The target is glutathione peroxidase from Ceratobasidium.

Target sequence: MILRPALISTALRARPLRSTTSSFILSSFATSSSGPTEYQKRQMGAKETVEAAIAGHKVVVFSKSYCPYCKAAKARIGELDVADVDIYELDEREDGAEIQAYLLDKTKQRTVPNIFISQTHIGGSDDLQAALRKGTVQELLAK

Starting minibinder: GSREKMEEMFKLVDFLERRMGSGRRKEFFEEFQEAMDEYEPLYHEDPEKFYEAMIEFLYKWAQ

This is the structural model for those sequences.
């Protein structure tokens, strides 16, 4: 039941194999010549991941599991009783470094936690506390 | 284990932040964030050693 259009490269399941039959196997050994393209894909994927998270969830926390400031922020957010919270533990993701780099470019903040509420960049743990004291978080959550 | 070391690190951070003045807090936060970033590869190899390194950093800061 293997139907093949004999001629062609394309795309489908054979795409990587077809377009670079020998080179595909060799590129597993010598990664250097494909480096810029692979790097660009990882950076584009991180941007897509971050933007989708921010657009799709009321509260988003970019976090590292070992960080005490992240633990404090997550605890404080948990007290808000918000159902739509998404948490990204960057130290537990294969793309964590790329996500952090994108966040630095987007927000000028390298540090964790990095918090968004209703698509608005709040900042880190101290910024969350300040926003809570001002009522800003509550206003954003009501939107 | 590593959980005990994590909790010790968290307690030290809390202790230091409660004792330092606001001007020193910003410097501490920045240096602590840099140390976490520097030692993160160690966390992936052995979390207990990561927390030990961070605890040593915190004790130097407490001097």
């Amino acid at each position: 039941m293997i139907l093949r259009p004999a001629l062609i490269s394309t795309a489908l399941r054979a795409r990587p194999l077809r377009s670079t039959t020998s080179s595909f196997i060799l590129s597993s050994f010598a990664t250097s010549s494909s480096g810029p393209t692979e790097y660009q894909k990882r950076q584009m994927g991180a941007k897509e991941t971050v933007e989708a998270a921010i657009a799709g969830h009321k509260v988003v926390v970019f976090s590292k599991s070992y960080c005490p400031y992240c633990k404090a922020a997550k605890a404080r957010i948990g007290e808000l009783d918000v159902a739509d919270v998404d948490i990204y533990e960057l130290d537990e993701r294969e793309d964590g470094a790329e996500i952090q780099a994108y966040l630095l470019d987007k927000t000028k903040q390298r540090t964790v936690p990095n918090i968004f509420i209703s698509q608005t960049h709040i900042g880190g743990s101290d910024d969350l506390q300040a926003a809570l004291r001002k009522g800003t978080v509550q206003e954003l959550l009501a939107k | 284990g590593s959980r005990e070391k994590m909790e010790e690190m968290f307690k030290l951070v809390d202790f230091l932040e409660r004792r330092m003045g606001s001007g020193r807090r910003k410097e501490f936060f920045e240096e602590f964030q840099e140390a976490m970033d520097e030692y993160e590869p160690l966390y992936h190899e052995d979390p207990e050693k990561f927390y030990e390194a961070m605890i040593e950093f915190l004790y130097k800061w407490a001097q």

Nothing here rests on measurement: structures and binding effects alike are predictions.

For the M9→L mutant, binding is predicted to deteriorate. M9, on the binder's first helix, rests against target P68. Leucine makes no lasting contact, and neighboring binder F10 loses its contact with target Y66. The branched side chain probably lacks methionine's reach. The starting sequence remains the working design.

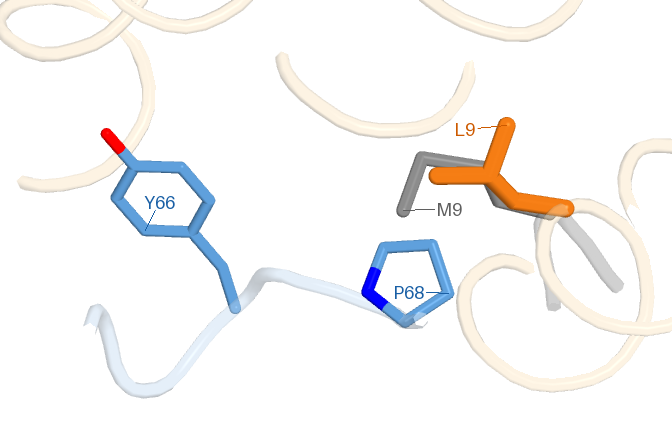
Binder M9→L with target Y66 and P68, showing the old side chain in gray, the new one in orange and target residues in blue. Each close-up shows one of several predicted models, with close polar atoms joined by dashes; the description keeps to bonds found in a majority of the models.

In this binder, E40→L sharply reduces predicted binding. E40, on the second helix, lies against a target loop, forming a salt bridge with K64 and a hydrogen bond with Y66. Leucine can form neither, which may be why the mutant cannot be placed reliably on the target. E40 stays.

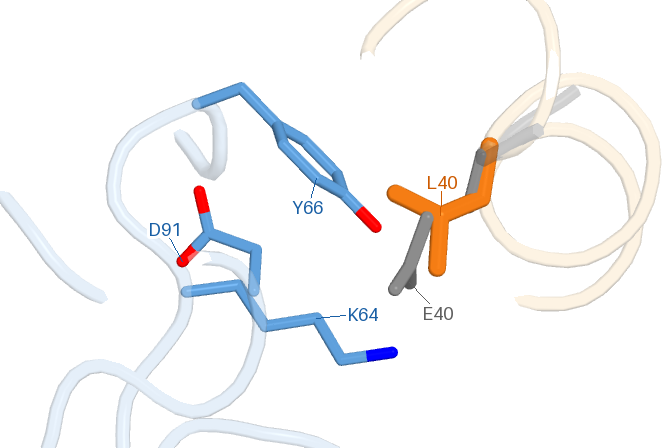
Binder E40→L, laid onto the earlier pose, with target K64, Y66 and D91.

The H44→Y mutation is roughly neutral for predicted affinity. At this second-helix position, either ring leans on D91 in a target loop, so the exchange appears to add little. The working design keeps H44.

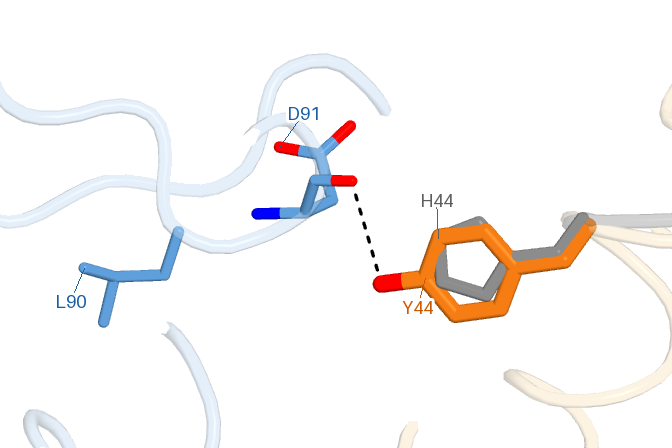
Binder H44→Y with target L90 and D91.

With F32→M in place, predicted binding rises. F32, on the second helix, touches the target's helical P68 and Y69. Methionine keeps only the Y69 contact, but the binder shifts and its M36 now reaches Y69 too. A flexible chain may let the helix settle around that tyrosine better than a rigid ring does. The mutation joins the working design.

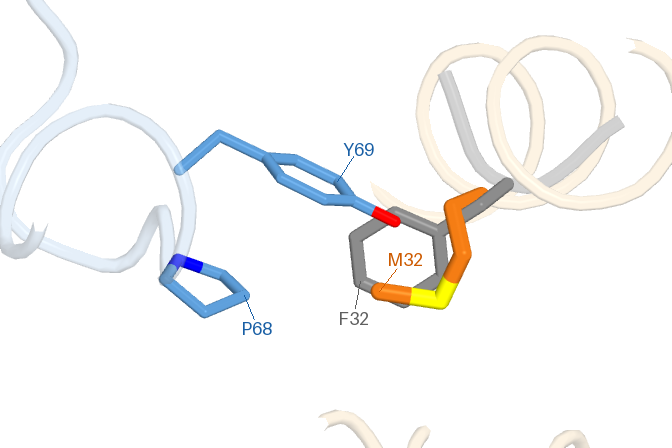
Binder F32→M with target P68 and Y69.

Computationally, the binder carrying F10→L binds far less well than the working design. From the first helix, F10 spans target Y66, C67, P68 and K71, whereas leucine reaches only P68. In the altered pose, binder M6 meets target K71, but binder M36 leaves target Y69 and binder D37 loses its salt bridge to target R110. The broad ring seems necessary to cover this patch, and it is retained.

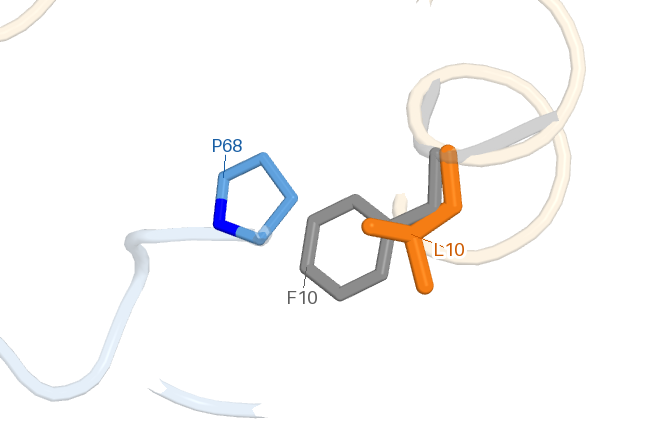
Binder F10→L with target P68, the old binder laid onto the new pose.

For the E40→D mutant, binding is expected to weaken. Aspartate preserves the salt bridge to target K64 and both the hydrogen bond and the packing with target Y66, while binder M32 picks up target P68. The contacts do not explain the loss, although the shorter acid may bond with poorer geometry. E40 is kept.

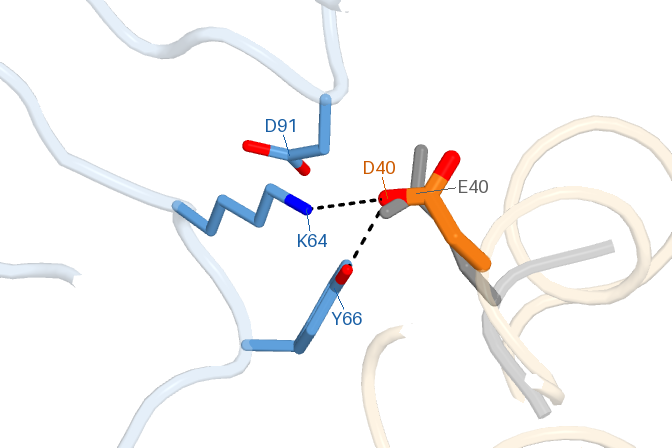
Binder E40→D with target K64, Y66 and D91.

In this binder, R25→N/F28→W/M32→F/Q33→W greatly reduces modelled binding. All four lie on the second helix. N25 gives up the salt bridge to target D126, W28 loses a glancing contact with target Y69, and F32 touches target P68 as well as Y69. W33 lies against target C67, Y69 and V112, replacing glutamine's contact with T111 and hydrogen bond to the V112 backbone. As the binder moves, its F29, M36 and D37 separate from target T111, Y69 and R110, respectively. No single mutation can be blamed, and none is kept.

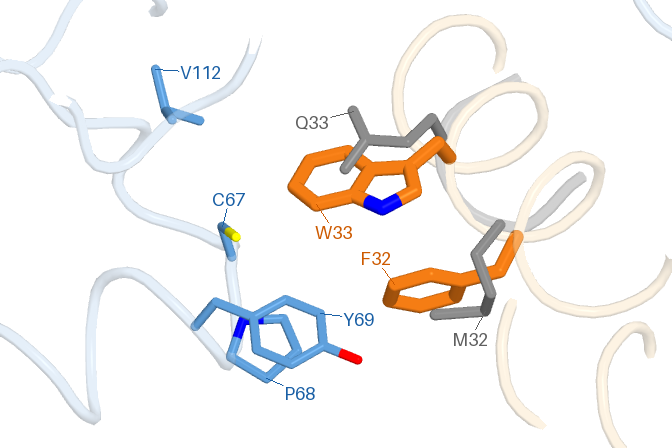
Binder Q33→W and M32→F with target C67, P68, Y69 and V112.

The E17→I mutation strongly lowers predicted affinity. E17, on the first helix, both touches target Y69 and hydrogen-bonds to it, and isoleucine offers only the packing. The binder repositions, bringing its M6 to target K71, but its F29 and M36 lose target T111 and Y69, respectively, and its Y43 no longer bonds to target S65. The glutamate's hydrogen bond may help orient the whole binder. E17 remains.

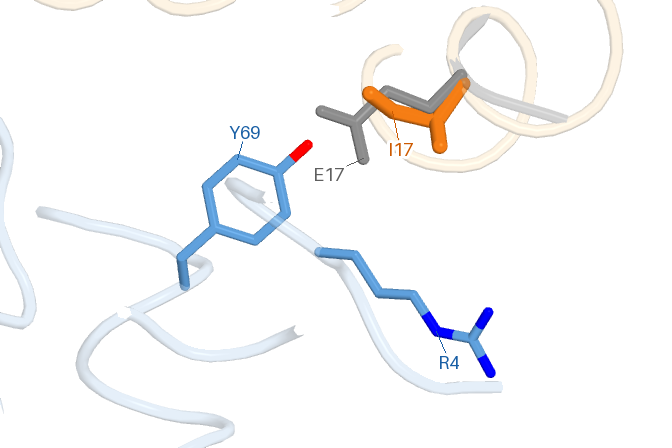
Binder E17→I with target R4 and Y69, the old binder laid onto the new pose.

With M6→R in place, computed binding rises. M6, on the first helix, has no consistent partner in the working design. Arginine hydrogen-bonds to the backbone of target S65, and the pose adjusts. Its long chain, tipped with hydrogen-bond donors, plausibly adds an anchor on this loop. The working design now carries M6→R/F32→M.

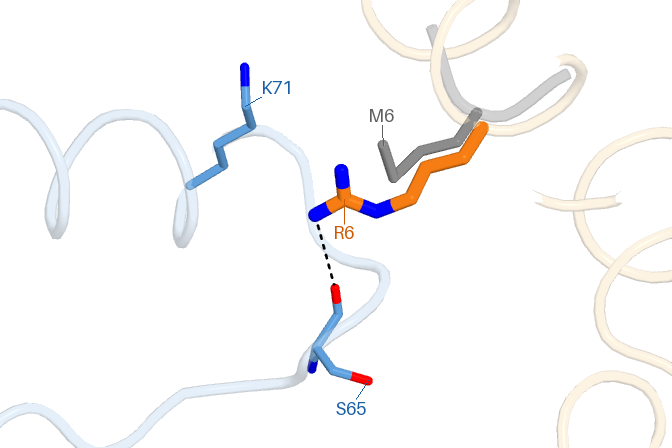
Binder M6→R with target S65 and K71.

The binder carrying M36→F/Y43→W/H44→K/Y51→L compares very unfavorably with the working design in computed binding. On the second helix, F36 trades target Y69 for P68, W43 hydrogen-bonds to target D91 instead of S65, and K44 only grazes target D91 and R93, losing histidine's bond to the D91 backbone. On the third helix, L51 lets go of target Y66. The changed pose also costs binder Q33 its bond to target V112 and binder D37 its salt bridge to target K64. These effects cannot be separated, and the set is dropped.

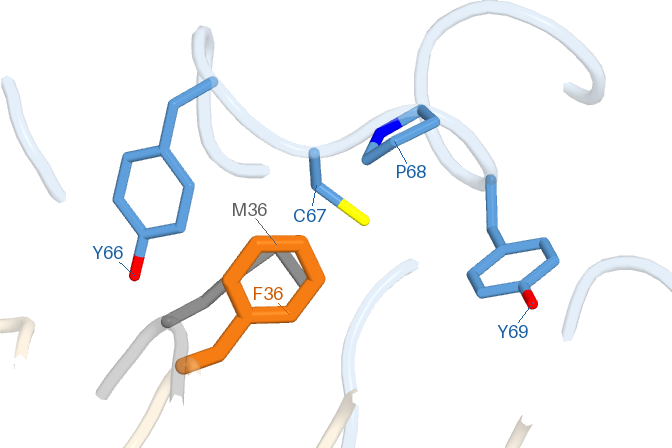
Binder M36→F with target Y66, C67, P68 and Y69.

For the R6→K/F10→M/M36→F/F50→I mutant, predicted binding deteriorates severely. No dependable pose emerges, so the new contacts are unknown. The replaced residues come from all three helices and together hold target S65 through Y69, plus K71. Reshaping so much of that surface at once probably spoils the fit. The working design is unchanged.

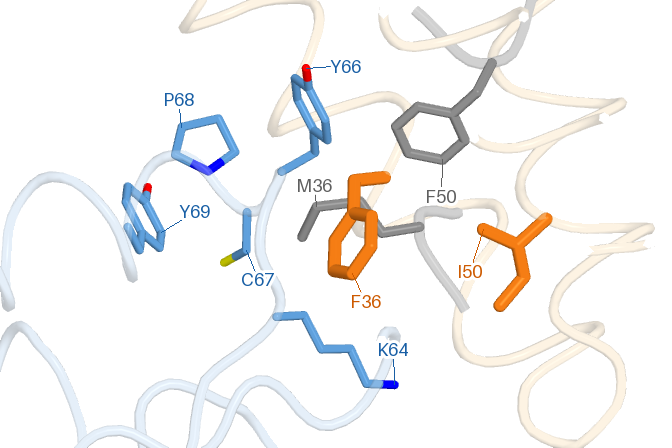
Binder M36→F and F50→I with target K64, Y66, C67, P68 and Y69.

In this binder, which now has R6 and M32, H44→Y leaves predicted binding about the same. Tyrosine still touches target D91 but lacks histidine's bond to its backbone. The pose moves, and binder Y43 gains packing and a hydrogen bond with D91. Meanwhile, binder E17 and F29 lose packing against target Y69 and T111, respectively, and binder Q33 loses its bond to target V112. Gains and losses seem to cancel, and H44 stays.

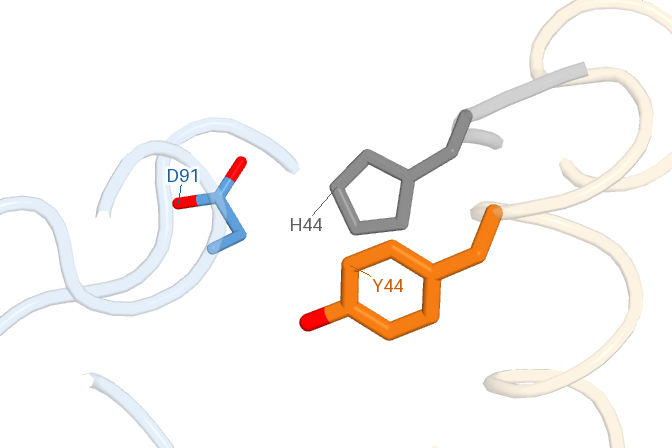
Binder H44→Y with target D91.

The Q33→H mutation is essentially neutral for computed affinity. Histidine preserves glutamine's contact with target T111 and its hydrogen bond to the V112 backbone, and adds contact with target Y69. A compact polar ring can apparently stand in for the amide beside this loop. The working design keeps Q33.

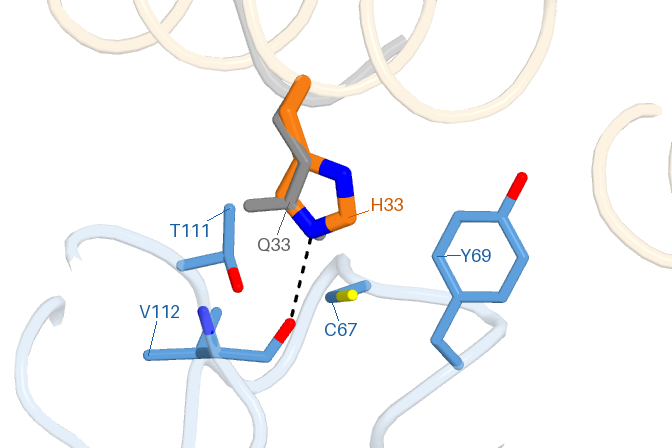
Binder Q33→H with target C67, Y69, T111 and V112.

With M36→V in place, predicted binding falls steeply. M36 stretches across target Y66, C67 and Y69, while valine touches Y66 and P68. The repositioned binder gains a hydrogen bond from its R6 to target S65, a salt bridge from its D14 to target K71, and contact between its Q33 and target Y69. However, its M9 leaves target P68 and its E17 loses Y69 entirely. Valine is probably too short for this central space, and its branching is also less suited to a helix. M36 is retained.

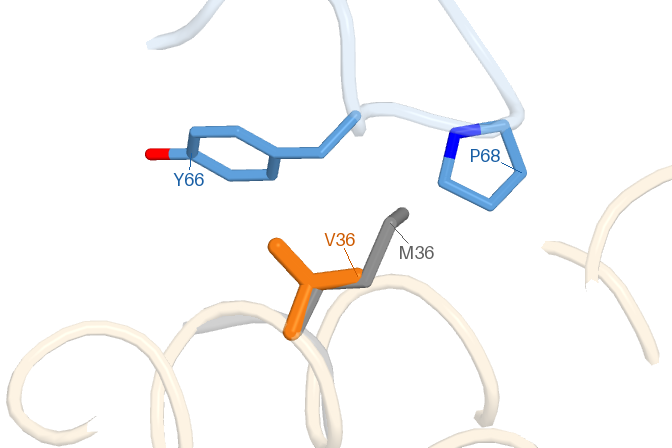
Binder M36→V with target Y66 and P68, the old binder laid onto the new pose.

Computationally, the binder carrying F50→Y binds less well than the working design. Either ring reaches from the third helix to target Y66, so the contacts offer no explanation. One possibility is that the added hydroxyl is poorly accommodated in nonpolar surroundings. F50 stays.

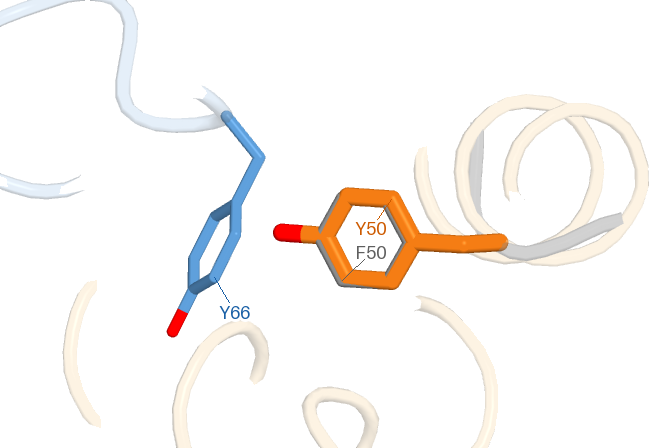
Binder F50→Y with target Y66, the old binder laid onto the new pose.

For the M9→A/M36→F/D37→N/Y43→M mutant, binding is expected to deteriorate greatly, and its placement on the target is uncertain. The mutations shorten the side chain at position 9 that meets target P68, put a rigid ring at central position 36, remove the charge that pairs with target K64 and R110, and take away the tyrosine that bonds to target S65. Any of these could contribute, and none is carried forward.

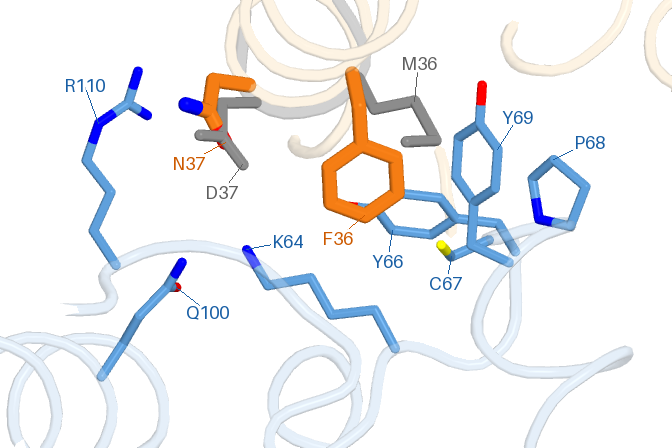
Binder M36→F and D37→N, laid onto the earlier pose, with target K64, Y66 through Y69, and R110.

In this binder, Y51→N sharply reduces computed binding. Y51, on the third helix, sits against target Y66, whereas asparagine finds no regular partner. With no other contact changing, the likely cause is the loss of a large aromatic surface beside the target's tyrosine. Y51 is kept.

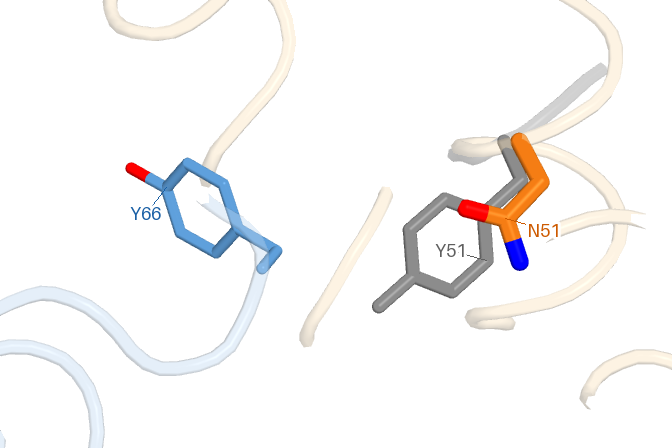
Binder Y51→N with target Y66.

The F29→K/Q33→H/H44→Y/M54→L combination enhances predicted affinity. On the second helix, K29 keeps contact with target Y69, gives up T111 and forms a salt bridge with D126 on a target helix. H33 touches target Y69 and T111 without bonding to V112, and Y44 rests on target D91 without bonding to its backbone. Position 54, on the third helix, has no persistent target contact before or after. In the new pose, binder Y43 touches and hydrogen-bonds to D91, while binder D37 loses its salt bridge to target K64. Lysine suits its site, offering a hydrocarbon stem to a ring and a positive tip to an acid. Since Q33→H and H44→Y are each about neutral alone, K29 is a plausible contributor, but L54 or the combination could also be responsible. All four enter the working design.

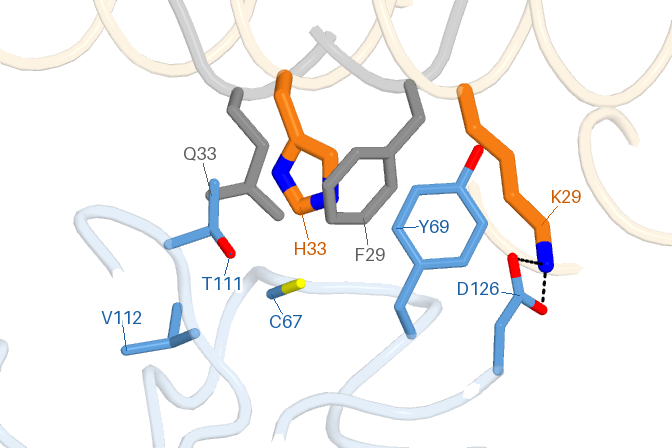
Binder Q33→H and F29→K with target C67, Y69, T111, V112 and D126.

With E7→M/D37→E/E40→M/Y51→E in place, modelled binding falls heavily, and no trustworthy pose is found. E7, on the first helix, only brushes target K71, while D37 pairs with target R110. The other two mutations remove the acid that holds target K64 and Y66 and a ring that flanks Y66. Single mutants make positions 40 and 51 the likelier causes, though their shares here are unknown. The set is discarded.

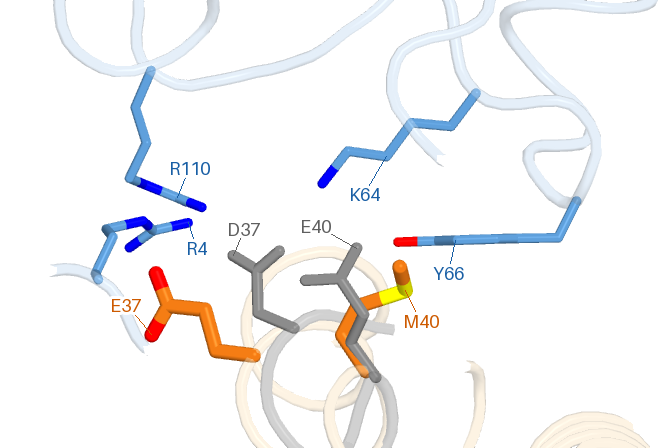
Binder E40→M and D37→E, laid onto the earlier pose, with target R4, K64, Y66 and R110.

The best design overall carries M6→R/F29→K/F32→M/Q33→H/H44→Y/M54→L. It is predicted to bind far better than the starting minibinder, and its interface is modelled with confidence.

Final sequence: GSREKREEMFKLVDFLERRMGSGRRKEFKEEMHEAMDEYEPLYYEDPEKFYEALIEFLYKWAQ

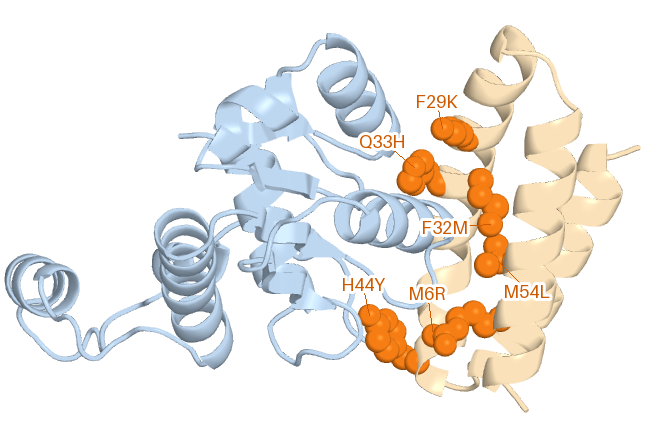
The final complex, with the target in pale blue, the binder in pale orange and side chains that differ from the start as orange spheres.

The predictions favor a binder that wraps target Y66, C67, P68 and Y69 in well-fitted, largely nonpolar side chains. Around target Y66, they favor aromatic rings at binder positions 10, 50 and 51, with phenylalanine preferred to tyrosine at 50. Near target P68 and Y69, they favor flexible methionine, which outperforms leucine at binder position 9, phenylalanine at 32 and valine at 36.

Around that core, they favor polar side chains with enough reach: binder E40 for target K64 and Y66, binder E17 for target Y69, and binder R6 for the backbone of target S65. The best design also pairs its K29 with target D126, its D37 with target R110 and its Y43 with target S65 and D91, although none of these three positions is tested alone. Binder position 33 accepts glutamine or histidine, and position 44 accepts histidine or tyrosine.

The predictions most strongly disfavor replacing binder E17 or E40 with a hydrophobic residue, removing the ring at 10 or 51, or shortening M36 to valine. Even aspartate at 40 lowers predicted binding with its contacts intact, which suggests that side-chain length matters here as well as charge.